The target is a HypC/HybG/HupF family chaperone from Bacillota, a small protein involved in hydrogenase formation. The site combines a patch of strands, a loop and one face of a helix, and the binder is an antibody Fv.

Target sequence: MCVAVPGKVIEVNPADNTCIVEVFGVTRRINTIMVGEVELGEYLIAHTGFAIEKLDLEEAMIRLKLWEEILSYADPGQVS

Starting design: VH: QVQLQESGPGLVAPSQSLSITCTVSGFSLTEYGVNWVRQPPGKGLEWLGMISRFGSTFYNSALKSRLSISKDNSKSQVFLKMNSLHTDDTARYYCARREGAAFDYWGQGTTLTVSS VL: DIVLTQSPASLSASVGETVTITCRASGNIINAFAWYQQKQGKSPQLLVYYASRLADGVPSRFSGSGSGTQYSLKINSLQPEDFGSYYCQHGLGLVSTFGGGTKLEIK

Here is the predicted structure of the unmutated complex.
């Protein structure tokens, strides 16, 4: 199962139809034209630099939890 | 308003274990992770580890064999435990709320002295 | 582990001057980067996050810049209250390290 990583909106640029999202400390610029206006703190799914879906908070948290588990396996000295 | 407050034993003998509690208010431990940072007297900041909003733990690799971080969401408490103390562990210990990659709110810190 | 090398270790400057503190990462941290101010006897306070964004209430004379492995904090028109220590920090992937610190003394 492919689970895309939600990005949290930390900056909005409506004049350019872009925003900045954060994923585990990493920021990326995302084009928002396909989803319309976004708000700070909203969670988005992006594909090839474009936002394709807005997520509600509960769905975003489920996906982020799965990815956090993957991160913890990348360092076998980490424990939950 | 967001607050974090550390409490600990103050003075501990070498080879014993440390237990420090971080009590938070103004936010939920299910929404934000909490980091532990220490600062020896006159020295810089050293990240110790964190517990995420989901309960996952991440540790400073140099200290991970001696550290354990846990929490109780319902009590709004995060716990730091450190075994096999030596005098080099003398420091001020802080807890801080994690927002993305940064620590936006810090406690006042509590001083631990490791001395015989 | 990513190591942050912060320079200078100490710095003296006069009120009204401009200073720059630098931080070099041993690997790309993709702007997962922050700066903190710590005044004597106080807890650290966040100044800058995501490399260049000012935290709420931070004066505009502070600015952060950089990307990849090289980051800087610039303080324009130093004020007496800017005296203290400054630390860089990365937060890539829920782990973190701090730079060694810079002690800023105002003449």
């Amino acid at each position: 199962m492919c689970v895309a990583v939600p990005g949290k909106v930390i900056e909005v640029n409506p004049a350019d139809n872009t925003c900045i999202v954060e994923v585990f400390g990493v920021t990326r610029r995302i084009n928002t034209i396909m989803v319309g206006e976004v708000e700070l703190g909203e969670y988005l799914i992006a594909h090839t630099g474009f936002a394709i879906e807005k997520l509600d908070l509960e769905e975003a948290m489920i996906r982020l939890k799965l990815w956090e588990e993957i991160l913890s396996y990348a360092d076998p000295g980490q424990v939950s | 308003q967001v607050q974090l407050q550390e409490s600990g034993p103050g003075l501990v003998a070498p080879s014993q274990s440390l237990s420090i509690t971080c009590t938070v208010s103004g936010f939920s431990l299910t929404e934000y992770g909490v980091n532990w940072v220490r600062q020896p007297p006159g020295k810089g900041l050293e990240w110790l580890g964190m517990i995420s909003r989901f309960g996952s733990t991440f540790y400073n690799s140099a200290l991970k064999s001696r550290l354990s971080i846990s929490k109780d969401n319902s009590k709004s408490q995060v716990f730091l435990k450190m075994n096999s103390l030596h005098t080099d562990d003398t420091a001020r210990y802080y807890c801080a709320r994690r927002e993305g990659a940064a620590f936006d709110y810090w406690g006042q810190g509590t001083t631990l002295t490791v001395s015989s | 582990d990513i190591v942050l090398t912060q320079s200078p270790a100490s710095l003296s400057a006069s009120v009204g001057e401009t200073v720059t503190i630098t931080c070099r990462a041993s690997g790309n941290i993709i702007n997962a980067f922050a700066w903190y101010q710590q005044k004597q006897g106080k807890s650290p306070q966040l100044l800058v996050y995501y490399a260049s964004r000012l935290a709420d209430g931070v004066p505009s004379r502070f600015s952060g810049s950089g990307s990849g492995t090289q980051y800087s904090l610039k303080i324009n028109s130093l004020q007496p209250e800017d005296f203290g220590s400054y630390y860089c920090q990365h937060g890539l992937g829920l782990v973190s390290t701090f730079g060694g610190g810079t002690k800023l003394e105002i003449k």

All structures here are predicted, and the binding outcomes are computed from them rather than measured. Antibody residues are marked HC (heavy chain) or LC (light chain) and numbered sequentially along each chain; unmarked residues are the target's. Each mutant is compared with the working design, the best so far, and its mutations are kept only if they improve on it.

When LC Tyr50Trp and LC Arg53Glu are introduced, the predicted complex is much weaker. In CDR-L2, the tyrosine lies against Ile10, Glu22 and Thr27, while the arginine hydrogen-bonds to the Ile10 backbone and pairs with Glu11. The mutant has no reliable pose. Repulsion from Glu11 is plausible, but the bulkier ring may also contribute.

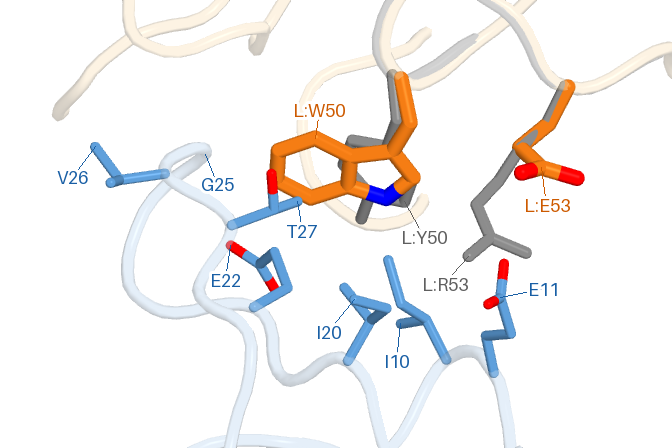
LC Tyr50Trp and LC Arg53Glu overlaid on the earlier pose near Ile10, Glu11, Glu22 and Thr27, with old side chains gray, new ones orange and target residues blue. Throughout, dashed lines are the polar contacts of just the one model drawn; the text counts only contacts that most of the models share.

With LC Ile30Leu, predicted affinity is greatly diminished. The CDR-L1 isoleucine rests on Val26, whereas the leucine mutant cannot be placed confidently. Since the two residues are isomers, shape appears to matter beyond hydrophobicity.

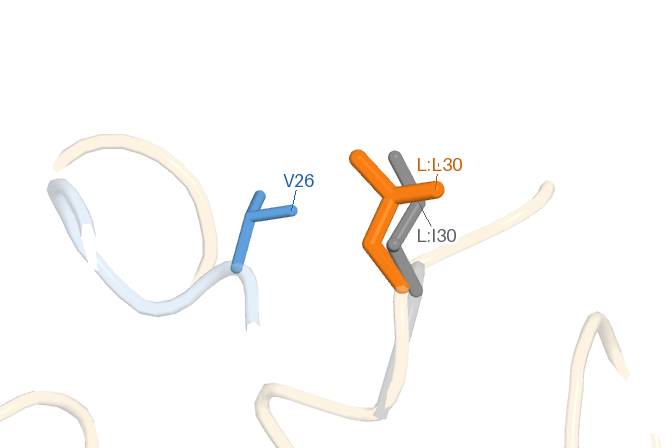
LC Ile30Leu overlaid on the earlier pose beside Val26.

For HC Thr57Ser with LC Asn31Leu, the prediction is sharply weakened binding. The threonine has no steady target contact, and the asparagine only grazes Gly25 and Thr27. No dependable pose emerges, and such marginal contacts do not explain the loss.

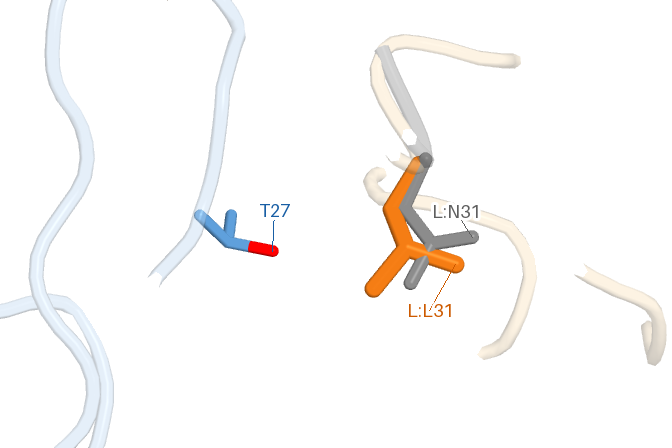
LC Asn31Leu overlaid on the earlier pose beside Thr27.

Introduced into the working design, HC Tyr59Gln produces a large loss in predicted binding. This CDR-H2 tyrosine makes no consistent contact with the target, yet the pose becomes uncertain without it. Its ring may support the antibody's own structure.

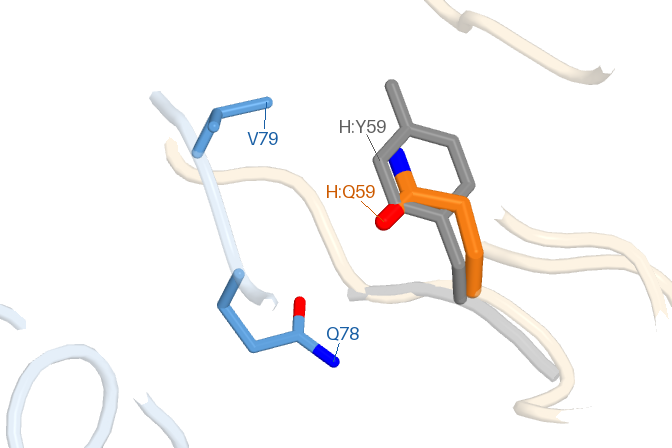
HC Tyr59Gln overlaid on the earlier pose near Gln78 and Val79.

When HC Gly100Tyr is introduced, the modelled complex is far weaker. The CDR-H3 glycine just brushes Glu22, and the mutant has no trustworthy pose. The ring may lack room, or the loop may need glycine's backbone freedom.

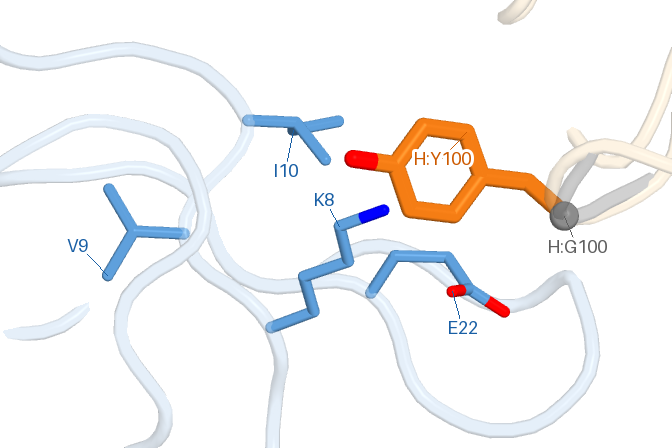
HC Gly100Tyr overlaid on the earlier pose near Lys8, Val9, Ile10 and Glu22.

With HC Ser56Gly and LC Arg53Met, predicted affinity falls steeply. The pair removes a hydroxyl that hydrogen-bonds to Glu68 and the charge that pairs with Glu11, and the binding mode becomes unclear. Either mutation could be responsible.

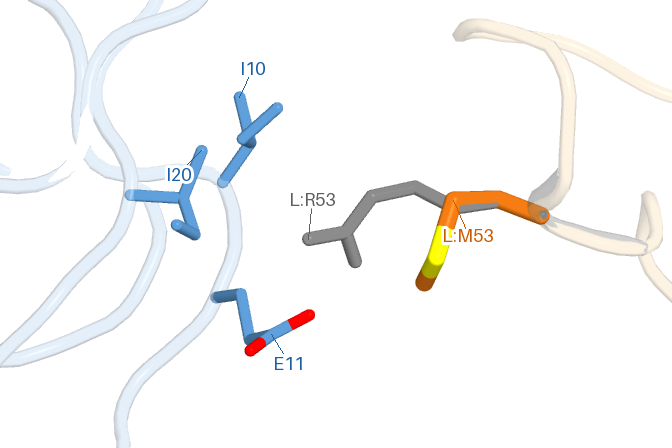
LC Arg53Met overlaid on the earlier pose near Ile10, Glu11 and Ile20.

For HC Phe58Val with LC Gly93Val, computed binding is severely weakened. The phenylalanine rests on Ser72, and the CDR-L3 glycine shares a backbone hydrogen bond with Phe24. With no reliable mutant pose, lost aromatic packing and a strained loop both remain possible causes.

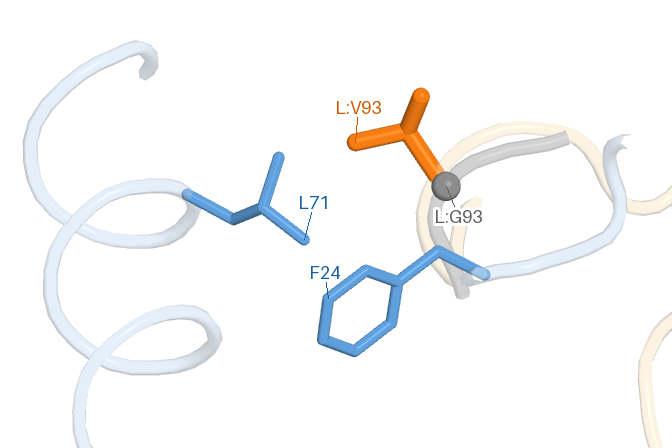
LC Gly93Val overlaid on the earlier pose near Phe24 and Leu71.

Introduced together, HC Arg53Gln and HC Ala101Gly produce a gain in predicted binding, and both are kept. Packing against Met61 and Gly25, respectively, dwindles to a light touch, and HC Ser56 stops packing against Glu68. These reduced contacts do not explain the gain, and neither mutation can be credited alone.

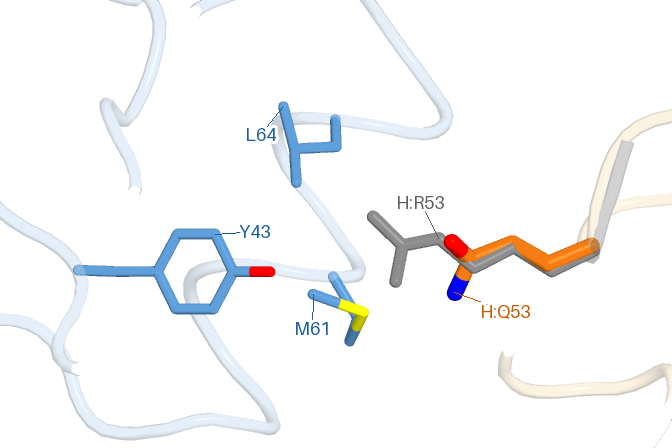
HC Arg53Gln with Tyr43, Met61 and Leu64.

When HC Gly100Arg and LC Leu94Ile are introduced, the predicted complex is weaker. The glycine skims Glu22 and the leucine lies against Phe24 and Glu68, but the mutant's contacts are uncertain. Bulk at HC position 100 again accompanies a loss, although isoleucine's different branching could also matter.

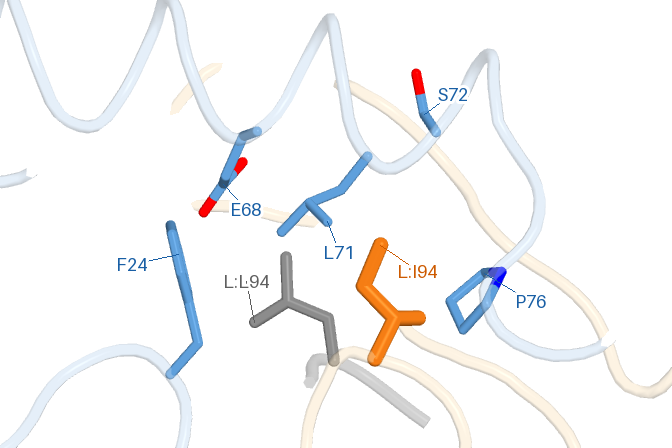
LC Leu94Ile overlaid on the earlier pose near Phe24, Glu68 and Leu71.

With HC Phe54Tyr, predicted affinity is diminished. Both rings cover Met61, Leu64, Lys65 and Glu68 on the helix, and the mutant adds a backbone hydrogen bond with Lys65. The contacts offer no clear cause, though partly burying a hydroxyl may carry a cost.

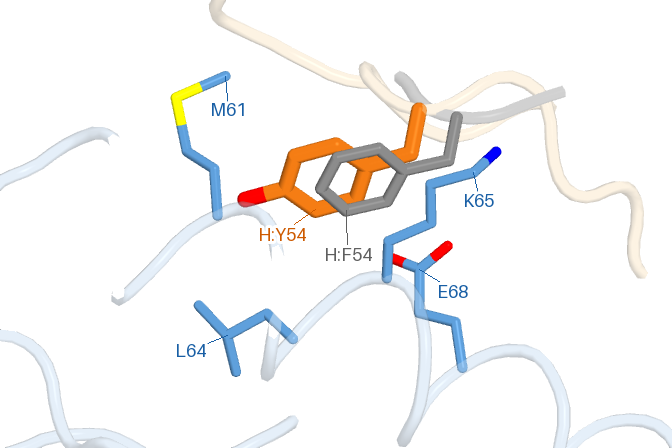
HC Phe54Tyr with Met61, Leu64, Lys65 and Glu68.

For HC Ser56Ala with LC Val95Thr, predicted binding is essentially unchanged, so neither is kept. Alanine trades the hydrogen bond to Glu68 for packing, threonine gives up valine's contact with Pro76, and HC Phe58 gains contact with Leu71. The serine's bond may be dispensable, or these effects may cancel.

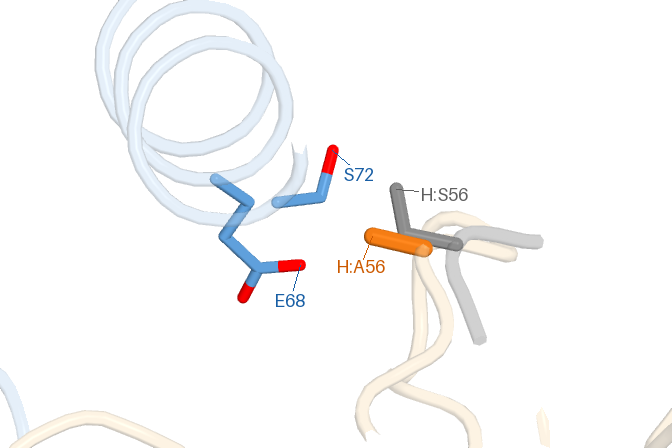
HC Ser56Ala with Glu68 and Ser72.

Introduced into the working design, LC Gly91Leu produces a gain in computed binding and is carried forward. Both residues only graze Phe24 and Gly25, so target contacts do not account for it. Leucine may steady CDR-L3 or fill space within the antibody.

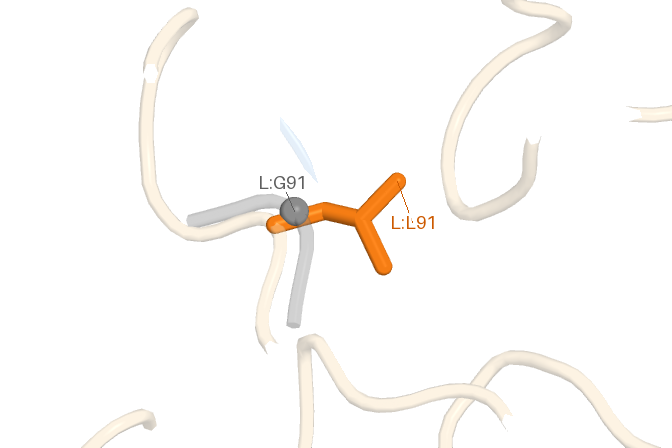
Close-up of LC Gly91Leu, with no target residue near enough to be drawn.

When HC Ser52Asn is introduced, the predicted complex is much weaker. The CDR-H2 serine hydrogen-bonds to Glu68, while the mutant finds no convincing pose. Asparagine can also donate hydrogen bonds, but may be too large for this spot.

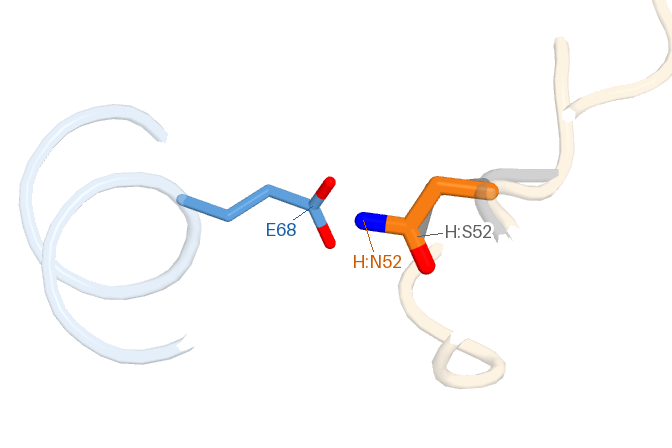
HC Ser52Asn overlaid on the earlier pose beside Glu68.

With LC Ala32Pro, expected affinity drops sharply. Proline sits against Gly25 as alanine does, but the backbone hydrogen bond between LC Gly93 and Phe24 disappears. The rigid ring in CDR-L1 may shift how the target loop meets CDR-L3.

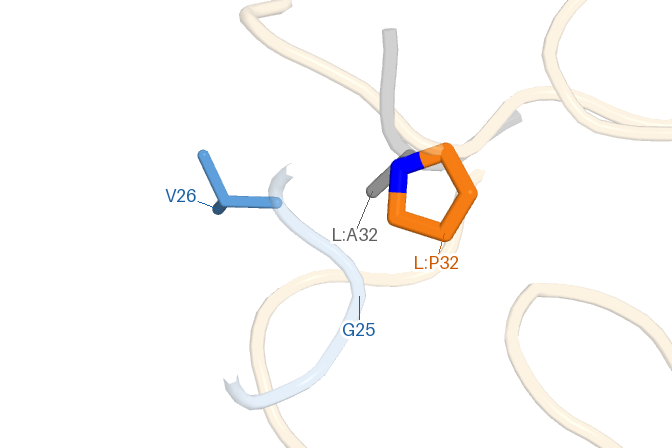
LC Ala32Pro with Gly25 and Val26.

For HC Thr57Ile, predicted binding is about the same, and threonine stays. In the working design it lightly touches Val79 and Ser80, whereas isoleucine packs against Ser80. Contact at the target's very end, which may be mobile, seems to add little.

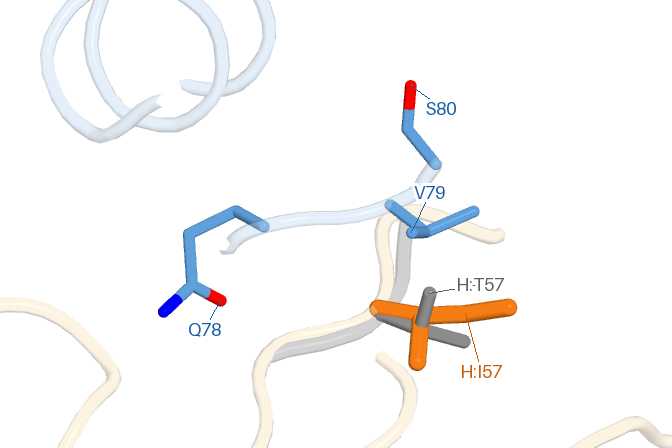
HC Thr57Ile with Gln78, Val79 and Ser80.

Introduced into the working design, LC Gly93Ser produces a large loss in predicted binding. Serine keeps the backbone hydrogen bond to Phe24 and adds packing there, so the contacts leave the loss unexplained. A backbone conformation that favors glycine would fit both this result and the earlier valine mutant.

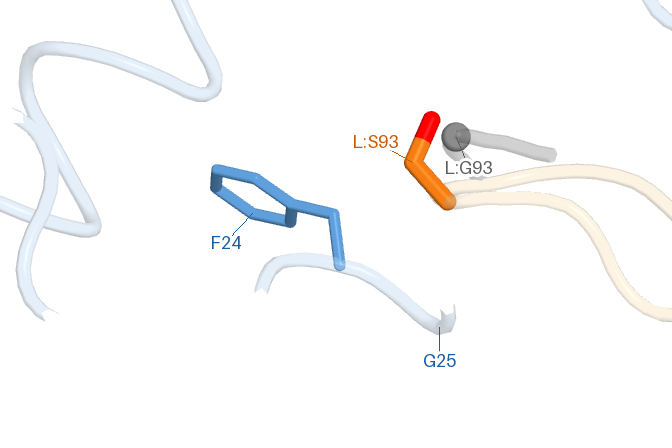
LC Gly93Ser with Phe24 and Gly25.

When HC Ser52Gly is introduced, the predicted complex is tighter, and the mutation is kept. The serine's hydrogen bond to Glu68 is lost, as is LC Leu94's packing there, but HC Gln53, HC Phe54 and HC Gly55 gain backbone hydrogen bonds to that glutamate. Removing the side chain apparently lets the carboxylate settle into the loop, which would also explain why the larger asparagine fares poorly.

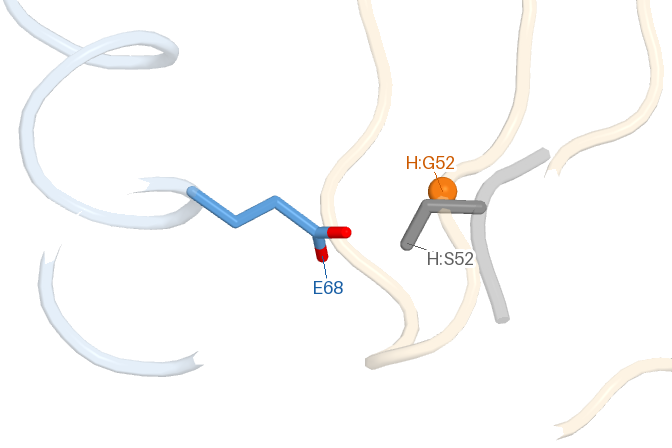
HC Ser52Gly with Glu68.

The best design overall carries HC Ser52Gly, HC Arg53Gln, HC Ala101Gly and LC Gly91Leu. It is predicted to bind far better than the starting design, with moderate confidence in the modelled interface.

Final design: VH: QVQLQESGPGLVAPSQSLSITCTVSGFSLTEYGVNWVRQPPGKGLEWLGMIGQFGSTFYNSALKSRLSISKDNSKSQVFLKMNSLHTDDTARYYCARREGGAFDYWGQGTTLTVSS VL: DIVLTQSPASLSASVGETVTITCRASGNIINAFAWYQQKQGKSPQLLVYYASRLADGVPSRFSGSGSGTQYSLKINSLQPEDFGSYYCQHLLGLVSTFGGGTKLEIK

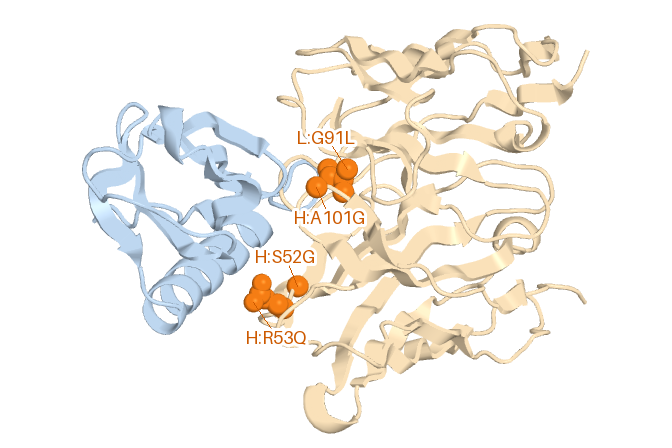
The whole final complex, with the target pale blue, the antibody pale orange and side chains that differ from the start as orange spheres.

On the helix, the predictions favor a CDR-H2 that holds Glu68 with its backbone, with glycine at HC position 52 to leave room. HC Phe54 covers Met61, Leu64 and Lys65 and is preferred to tyrosine, while HC Phe58 lies against Leu71 and Ser72. Around the target loop, the favored arrangement has branched LC Ile30 on Val26, small LC Ala32 on Gly25, and LC Gly93 and LC Leu94 at Phe24. On the strands, LC Tyr50 supplies aromatic packing, LC Arg53 pairs with Glu11, and HC Glu99 pairs with Lys8. Support for some of these is indirect: HC Glu99 is never varied, and HC Phe58, LC Tyr50, LC Arg53 and LC Leu94 change only in double mutants.

The predictions also favor leucine at LC position 91 and the pair HC Gln53 and HC Gly101, though none adds target packing. They disfavor bulk at HC positions 52 and 100, a side chain at LC position 93, proline at LC position 32, glutamine in place of HC Tyr59 and, probably, loss of the positive charge facing Glu11.